# Substitutions in a nanobody against a Sphingorhabdus peptidoglycan endopeptidase

Target, the endopeptidase or one domain of it: MTADLIAFRANAQLNTPFRFRGRTPGVALDCVGLVLTALGPIAETTVDCPSYSLRGDFRSVILSCFGKLPFLLLHEGETGCDGDIILAAAGPSQLHLMVAANSGWVHAHAGLGRVVFTPIWPGWPIIHRWRFIGD

Starting nanobody, numbered sequentially rather than by an antibody scheme: EVQLVESGGGLVQPGGSLRLSCAASDYTGDFDIMGWYRQAPGKGREFVAAILSDGTTNYADSVKGRFTISRDNSKNTVYLQMNSLRAEDTAVYYCAAESKRDRDYLYWGQGTQVTVSS

Structure prediction before any mutation:
């Protein structure tokens, strides 16, 4: 698994429609579904993300789902790379997952109704940044 | 060993068209995602377009409406039809493909030059 492959899978999902709990690449994805798609085989063997509420605190669900993955948790100030997975606070009680790609971010955007590329960071506090460290 | 080989690059005037092809050699499996990247002088590699095995297509905003990606699954070949070419499209174009068999690996071609100039 390489950073290039994670970013390639995310880019391939640009303009895929957004659907809450969407898990079908090319058809419908939410922010978790996009990240699972980008991770590919790693997600198939290690991640079991149960259903969650949009209003619930799904921070613990996200951390449990991704906490078992062979990723390095990046510290504040470390240089980011394409293929990194970002968890950000997009608002009060609102968490959002994104994939670093093309010197920007690919993410499933509920408001725009699709997977989009965002070239300029929207200023959200970053909660975690994960980097794949498999070879 | 699998090798992706691009062809169809060349010199073209602004407003012109080119069609790129990328075929796999020595490979009997199927590809899942096939796509194109490009790299202009002095810039990083930029995503252009991707096509999934079910025919779903996605494009970078800079090429949407001008470029069309397609594939022939029986030949493991991906195509990029480039219309309304502009000087900013000048780059080396690289084919990329994810194998269904070797799902931990992204294959890259060696690139084909596209030059858009008066």
């Amino acid at each position: 698994m390489t950073a290039d492959l994670i970013a390639f899978r995310a880019n391939a999902q640009l303009n895929t429609p957004f659907r809450f709990r969407g898990r079908t690449p090319g058809v419908a994805l939410d922010c978790v579904g996009l990240v699972l798609t980008a991770l590919g085989p790693i997600a198939e063997t290690t991640v079991d993300c149960p259903s969650y509420s949009l209003r619930g605190d799904f921070r613990s669900v996200i951390l449990s789902c991704f906490g078992k993955l062979p990723f390095l948790l990046l510290h504040e100030g470390e240089t980011g790379c394409d293929g990194d997975i970002i968890l950000a606070a997009a608002g009060p009680s609102q968490l959002h997952l994104m994939v670093a790609a093309n010197s920007g971010w690919v993410h499933a955007h509920a408001g725009l109704g699709r997977v989009v590329f965002t070239p300029i960071w929207p200023g959200w506090p970053i909660i975690h940044r994960w980097r794949f460290i498999g070879d | 060993e699998v090798q992706l080989v691009e062809s169809g690059g060349g010199l073209v005037q602004p407003g012109g068209s080119l069609r790129l092809s990328c075929a796999a050699s020595d490979y009997t499996g199927d590809f899942d995602i096939m796509g194109w990247y490009r790299q202009a002088p002095g810039k990083g590699r930029e995503f252009v377009a991707a096509i999934l095995s079910d025919g779903t297509t996605n494009y970078a905003d800079s090429v949407k409406g001008r470029f069309t990606i397609s594939r022939d699954n029986s030949k493991n070949t991906v195509y990029l039809q480039m219309n309304s070419l502009r000087a900013e499209d000048t780059a080396v174009y690289y084919c990329a493909a994810e194998s269904k068999r070797d799902r931990d690996y992204l294959y890259w071609g060696q690139g084909t030059q596209v030059t858009v100039s008066s």

Every structure and outcome here is computed, and none is measured.

## Step 1: D32→A and T56→I

With D32→A and T56→I in the binder, predicted binding improves. In CDR2, T56 only grazes target G26, whereas I56 rests against it, and the binder's Y59 gains a backbone hydrogen bond to target N15. Position 32 in CDR1 makes no lasting contact in either form. A larger nonpolar side chain plausibly covers the glycine better, although the substitutions are not tested separately. This variant becomes the parent, the design on which further substitutions are made.

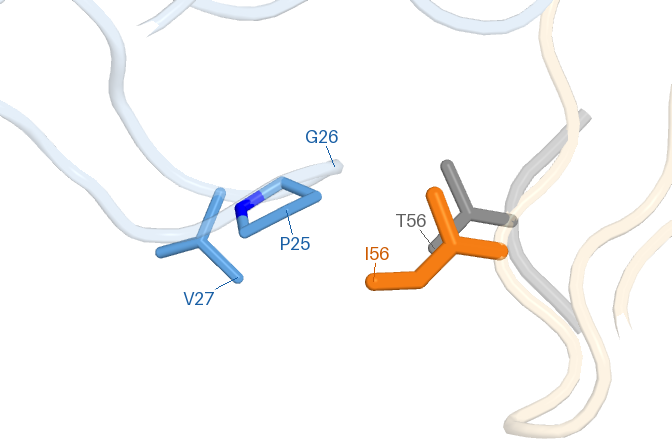
T56→I beside target P25, G26 and V27, with the old side chain gray, the new one orange and target residues blue. The close-ups each come from a single predicted structure, whose polar contacts are dashed; the discussion ignores those that don't recur across predictions.

## Step 2: A97→L, E98→Y and R103→Y

When A97→L, E98→Y and R103→Y enter the parent's CDR3, predicted binding is greatly weakened. No reliable complex emerges, so only the old contacts offer clues. A97 brushes target F8, E98 lies against target L5 and forms a salt bridge with R9, and R103 touches target P41 and makes a backbone hydrogen bond to R9. Tyrosine cannot supply glutamate's charge, making the salt bridge a likely casualty. The parent is retained.

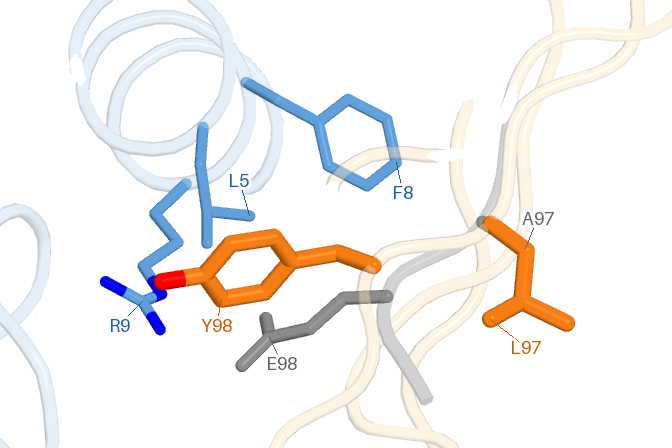
E98→Y and A97→L, overlaid on the parent's pose, with target L5, F8 and R9.

## Step 3: I33→L, A50→S and L106→I

In silico, the affinity of the I33→L, A50→S, L106→I variant falls far below the parent's. In CDR1, residue 33 keeps target F8 and A12 but loses R9. In CDR2, polar S50 only skims target A12, where alanine sat snugly. In CDR3, residue 106 keeps target L5 and F8 but loses D4. The hydrogen bonds from binder Y37 to target N11 and from Y59 to N15 also disappear. Even conservative exchanges appear to loosen this fit, and all are discarded.

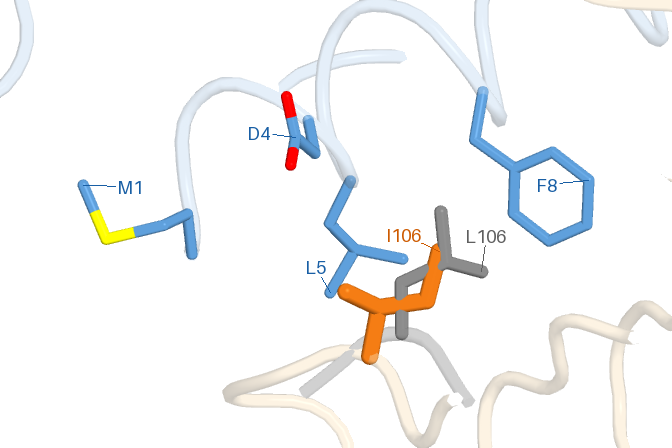
L106→I with target M1, D4, L5 and F8.

## Step 4: M34→R, Y105→K and L106→M

For M34→R, Y105→K and L106→M, the computed verdict is better binding. M106 preserves leucine's contacts with target D4, L5 and F8, and its flexible, unbranched chain may fit this helical surface more comfortably. R34 in CDR1 and K105 in CDR3 remain marginal, grazing target F8 and L5 respectively. These nearly unchanged contacts do not explain the gain. The variant becomes the parent.

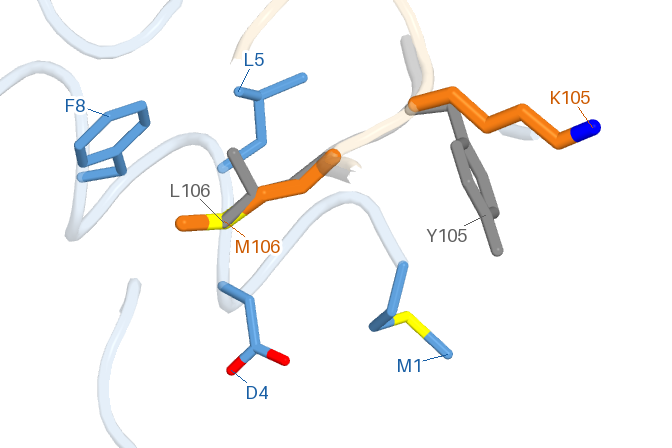
L106→M and Y105→K with target M1, D4, L5 and F8.

## Step 5: E98→F and R103→L

Introducing E98→F and R103→L sharply weakens predicted binding, leaving no dependable model. As in step 2, an aromatic ring replaces the glutamate that pairs with target R9. The repetition suggests that this charge matters, but both variants also alter R103. The parent stays.

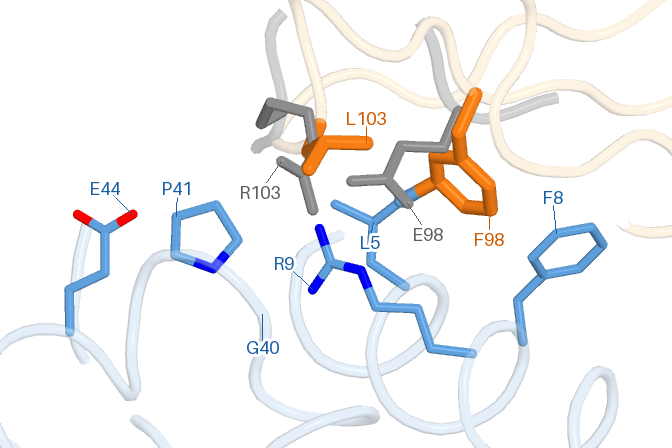
R103→L and E98→F with target L5, F8, R9, G40, P41 and E44.

## Step 6: S53→G and D104→R

The modelled affinity of the S53→G, D104→R variant is on par with the parent's. Position 53 in CDR2 has no persistent target contact before or after. In CDR3, D104 lightly touches target T2 and L5, while the longer R104 hydrogen-bonds to the backbone of target D135. Binder R103 also gains a salt bridge with target E44. Such peripheral polar contacts may barely repay the cost of displacing water. Neither substitution is kept.

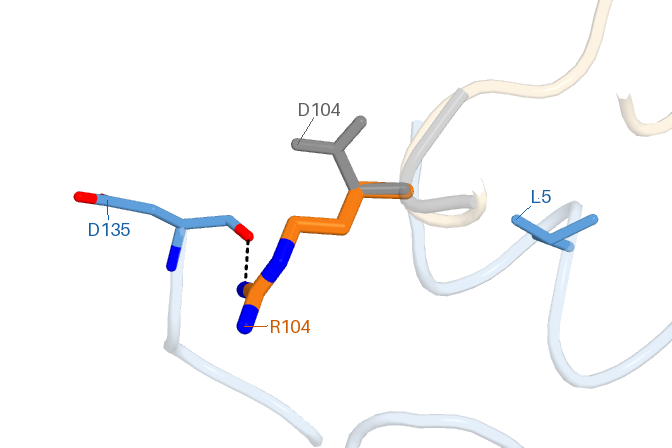
D104→R with target L5 and D135.

## Step 7: A50→T and K105→N

For A50→T with K105→N, the prediction is much worse binding. No trustworthy arrangement is found. K105 only brushes target L5, but A50 sits directly against target A12, making position 50 the likelier cause. Both serine and threonine add bulk and a hydroxyl where a methyl group seems to fit. The parent stands.

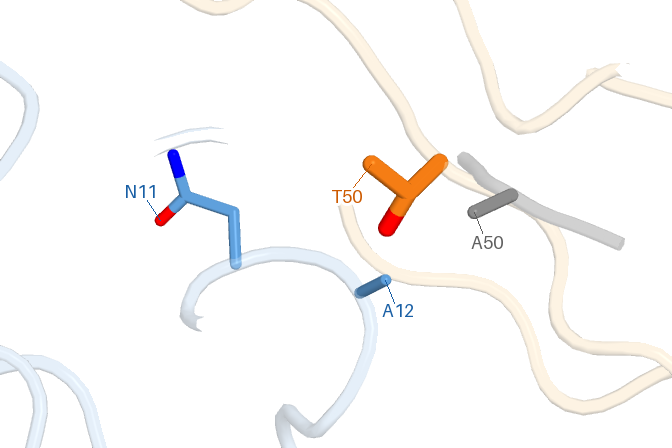
A50→T with target N11 and A12.

## Step 8: I33→W, L52→A and M106→Y

When I33→W, L52→A and M106→Y are introduced, computed binding is greatly weakened. The complex cannot be modelled reliably. I33 and M106 both contact target F8, so large rings there could crowd the helix. Shortening L52 in CDR2 also trims a side chain that skims target A12, Q13 and G26. The variant is dropped.

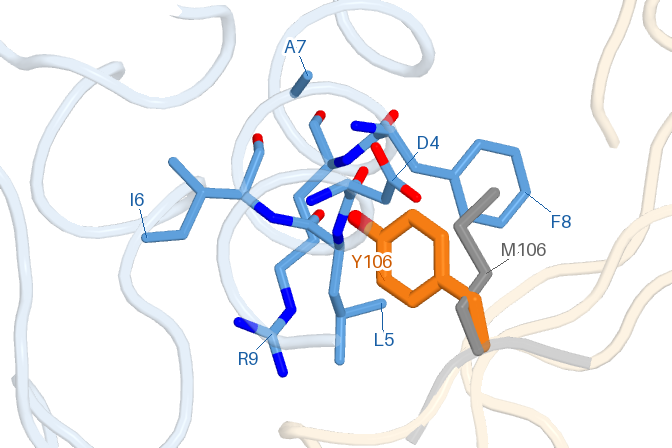
M106→Y, overlaid on the parent's pose, with target D4, L5, I6, A7, F8 and R9.

## Step 9: G35→A and L52→R

In silico, the affinity of the G35→A, L52→R variant declines. The added methyl at CDR1 position 35 meets target F8, and R52 lies against target P25 and hydrogen-bonds to its backbone. Meanwhile, binder N58 shifts its hydrogen bond from the backbone of target A12 to that of L14. The contacts give no clear cause for the decline, showing that added contacts need not be beneficial. The parent remains.

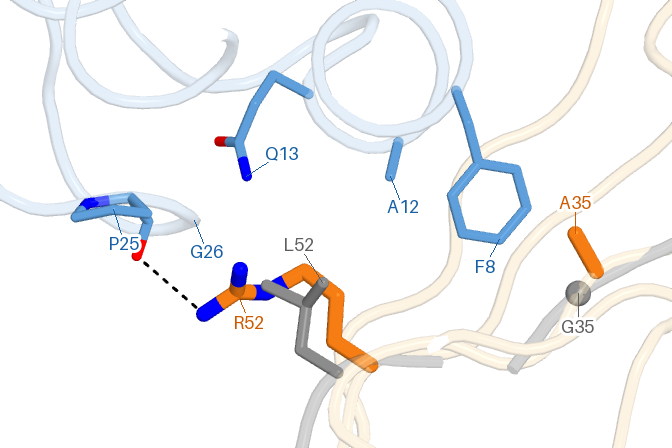
L52→R and G35→A with target F8, A12, Q13, P25 and G26.

## Step 10: I33→F, N58→V and M106→I

With I33→F, N58→V and M106→I, predicted binding is far worse. No credible complex results. Valine cannot reproduce the side-chain hydrogen bonding available to CDR2 residue N58, which contacts target A12 and L14. However, a ring at 33 and isoleucine at 106 have each appeared in poorly faring variants, so the cause is unresolved. None is kept.

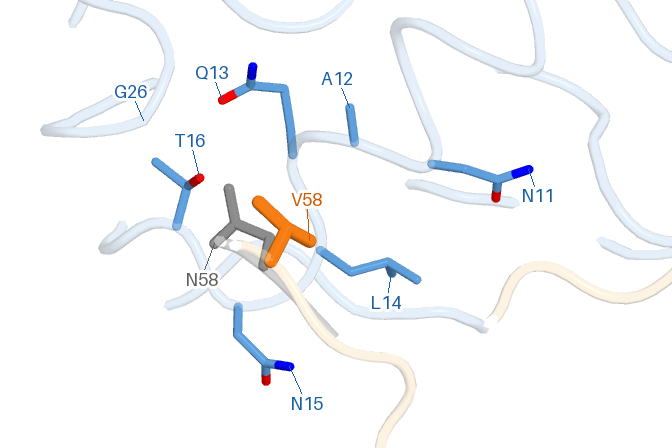
N58→V, overlaid on the parent's pose, with target N11 through T16 and G26.

## Step 11: N58→A and R103→T

Introducing N58→A and R103→T strengthens predicted binding. A58 still touches target A12 but gives up the hydrogen bond to it and the contact with L14. Binder Y59 loses its bond to target N15, so these hydrogen bonds appear dispensable.

T103 keeps target P41 and, though it loses the backbone bond to target R9, removes a positive charge from beside that arginine. Framework residues F47 and W108 gain contacts with target F8 and D4 respectively. Reduced repulsion and closer seating may both contribute. Since R103 proves replaceable, E98 becomes the stronger suspect in steps 2 and 5. This variant becomes the parent.

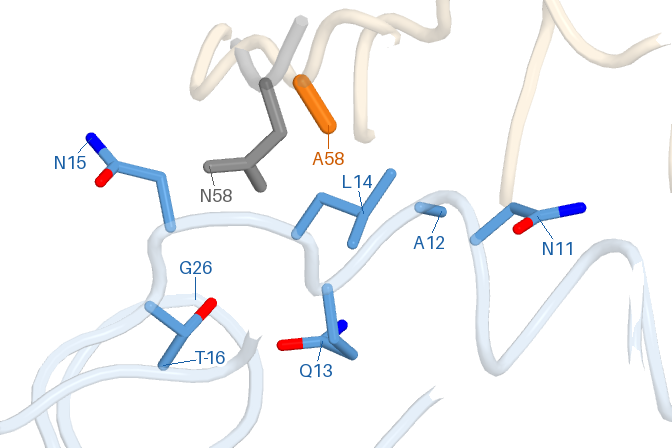
N58→A with target N11 through T16 and G26.

## Step 12: I56→T and A58→L

The computed affinity of the I56→T, A58→L variant drops far below the parent's. Its placement on the target is uncertain. Threonine may weaken the contact with target G26, but the starting design tolerates it. Leucine at 58 is therefore more suspect: like valine, it may be too bulky a branched group beside target A12. The parent is retained.

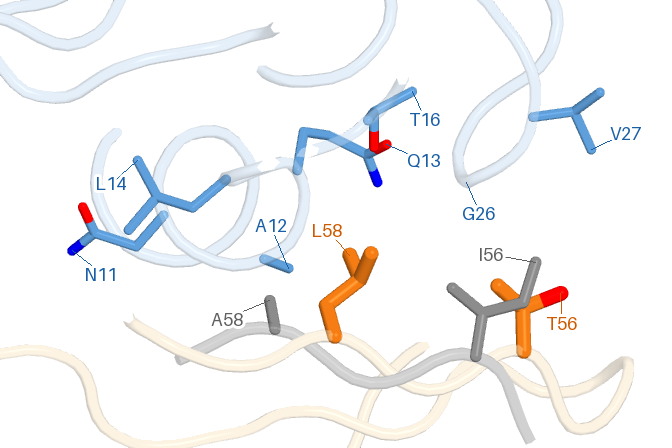
A58→L and I56→T with target N11, A12, Q13, L14, T16, G26 and V27.

## Step 13: L52→I and Y59→G

For L52→I and Y59→G, predicted binding holds steady. Residue 52 still only skims target A12, Q13 and G26, now with P25 as well, and residue 59 grazes target L14 with or without its ring. Binder W108 loses target D4. These CDR2 positions seem peripheral enough to tolerate the changes, which are not carried forward.

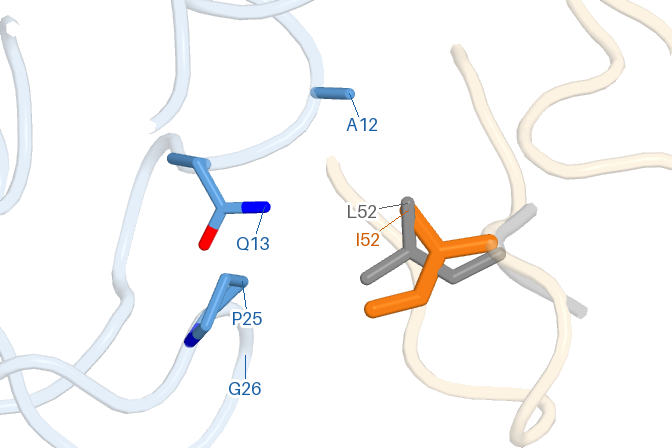
L52→I with target A12, Q13, P25 and G26.

## Step 14: R34→H, G35→N and I56→L

When R34→H, G35→N and I56→L enter the parent, predicted binding weakens greatly. No convincing complex is obtained. G35 lies close to target F8, where asparagine may lack room, and leucine may cover target G26 differently from isoleucine. R34 only grazes target F8. The effects cannot be separated, and the parent stays.

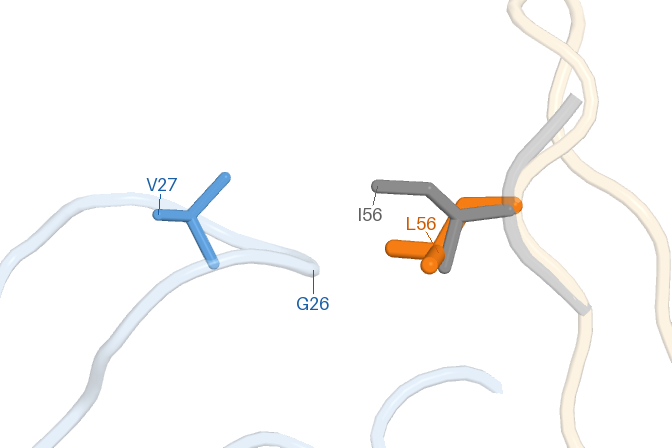
I56→L, overlaid on the parent's pose, with target G26 and V27.

## Step 15: A96→M and A97→F

In silico, the affinity of the A96→M, A97→F variant is far below the parent's. Its binding mode is unresolved. At the base of CDR3, A96 rests against target F8 and A97 brushes it. Larger side chains probably fill space the ring needs or distort the loop, consistent with step 2. Both are discarded.

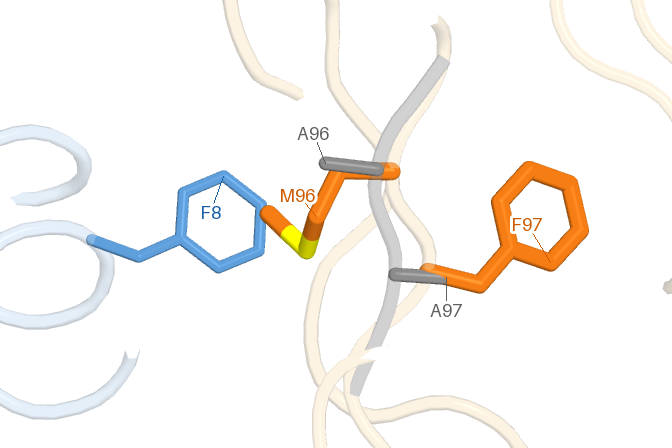
A96→M and A97→F, overlaid on the parent's pose, with target F8.

## The resulting design

The best design comes from step 11 and carries D32→A, M34→R, T56→I, N58→A, R103→T, Y105→K and L106→M. Its predicted binding is far better than the starting nanobody's, and its interface is modelled with confidence.

Final sequence: EVQLVESGGGLVQPGGSLRLSCAASDYTGDFAIRGWYRQAPGKGREFVAAILSDGITAYADSVKGRFTISRDNSKNTVYLQMNSLRAEDTAVYYCAAESKRDTDKMYWGQGTQVTVSS

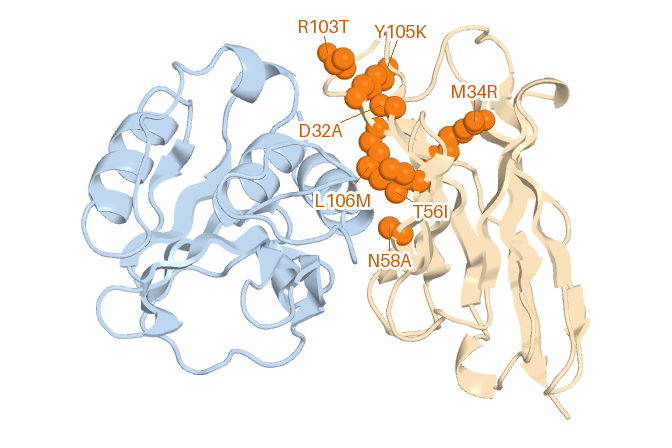
The final complex, with the target pale blue, the binder pale orange and side chains that differ from the start as orange spheres.

## What this target wants from a binder

The predictions favor a close, largely nonpolar fit around the target helix bearing D4, L5, F8, R9, N11 and A12. Binder I33, Y37, F47, A96 and M106 surround target F8, with Y37 also hydrogen-bonding to target N11 and W108 meeting target D4. Small side chains at binder 50 and 58 suit target A12, and isoleucine at 56 covers target G26.

Near target R9, the models favor negative charge: binder E98 and D104 both form salt bridges with it in the final design, although D104 appears replaceable. Neutral T103 touches target P41 without adding repulsion.

The predictions argue against aromatic residues at binder 33, 98 and 106, added bulk at 35, 96 and 97, hydroxyl groups at 50, and branched hydrophobic residues at 58. Because every variant combines substitutions, these preferences remain inferences.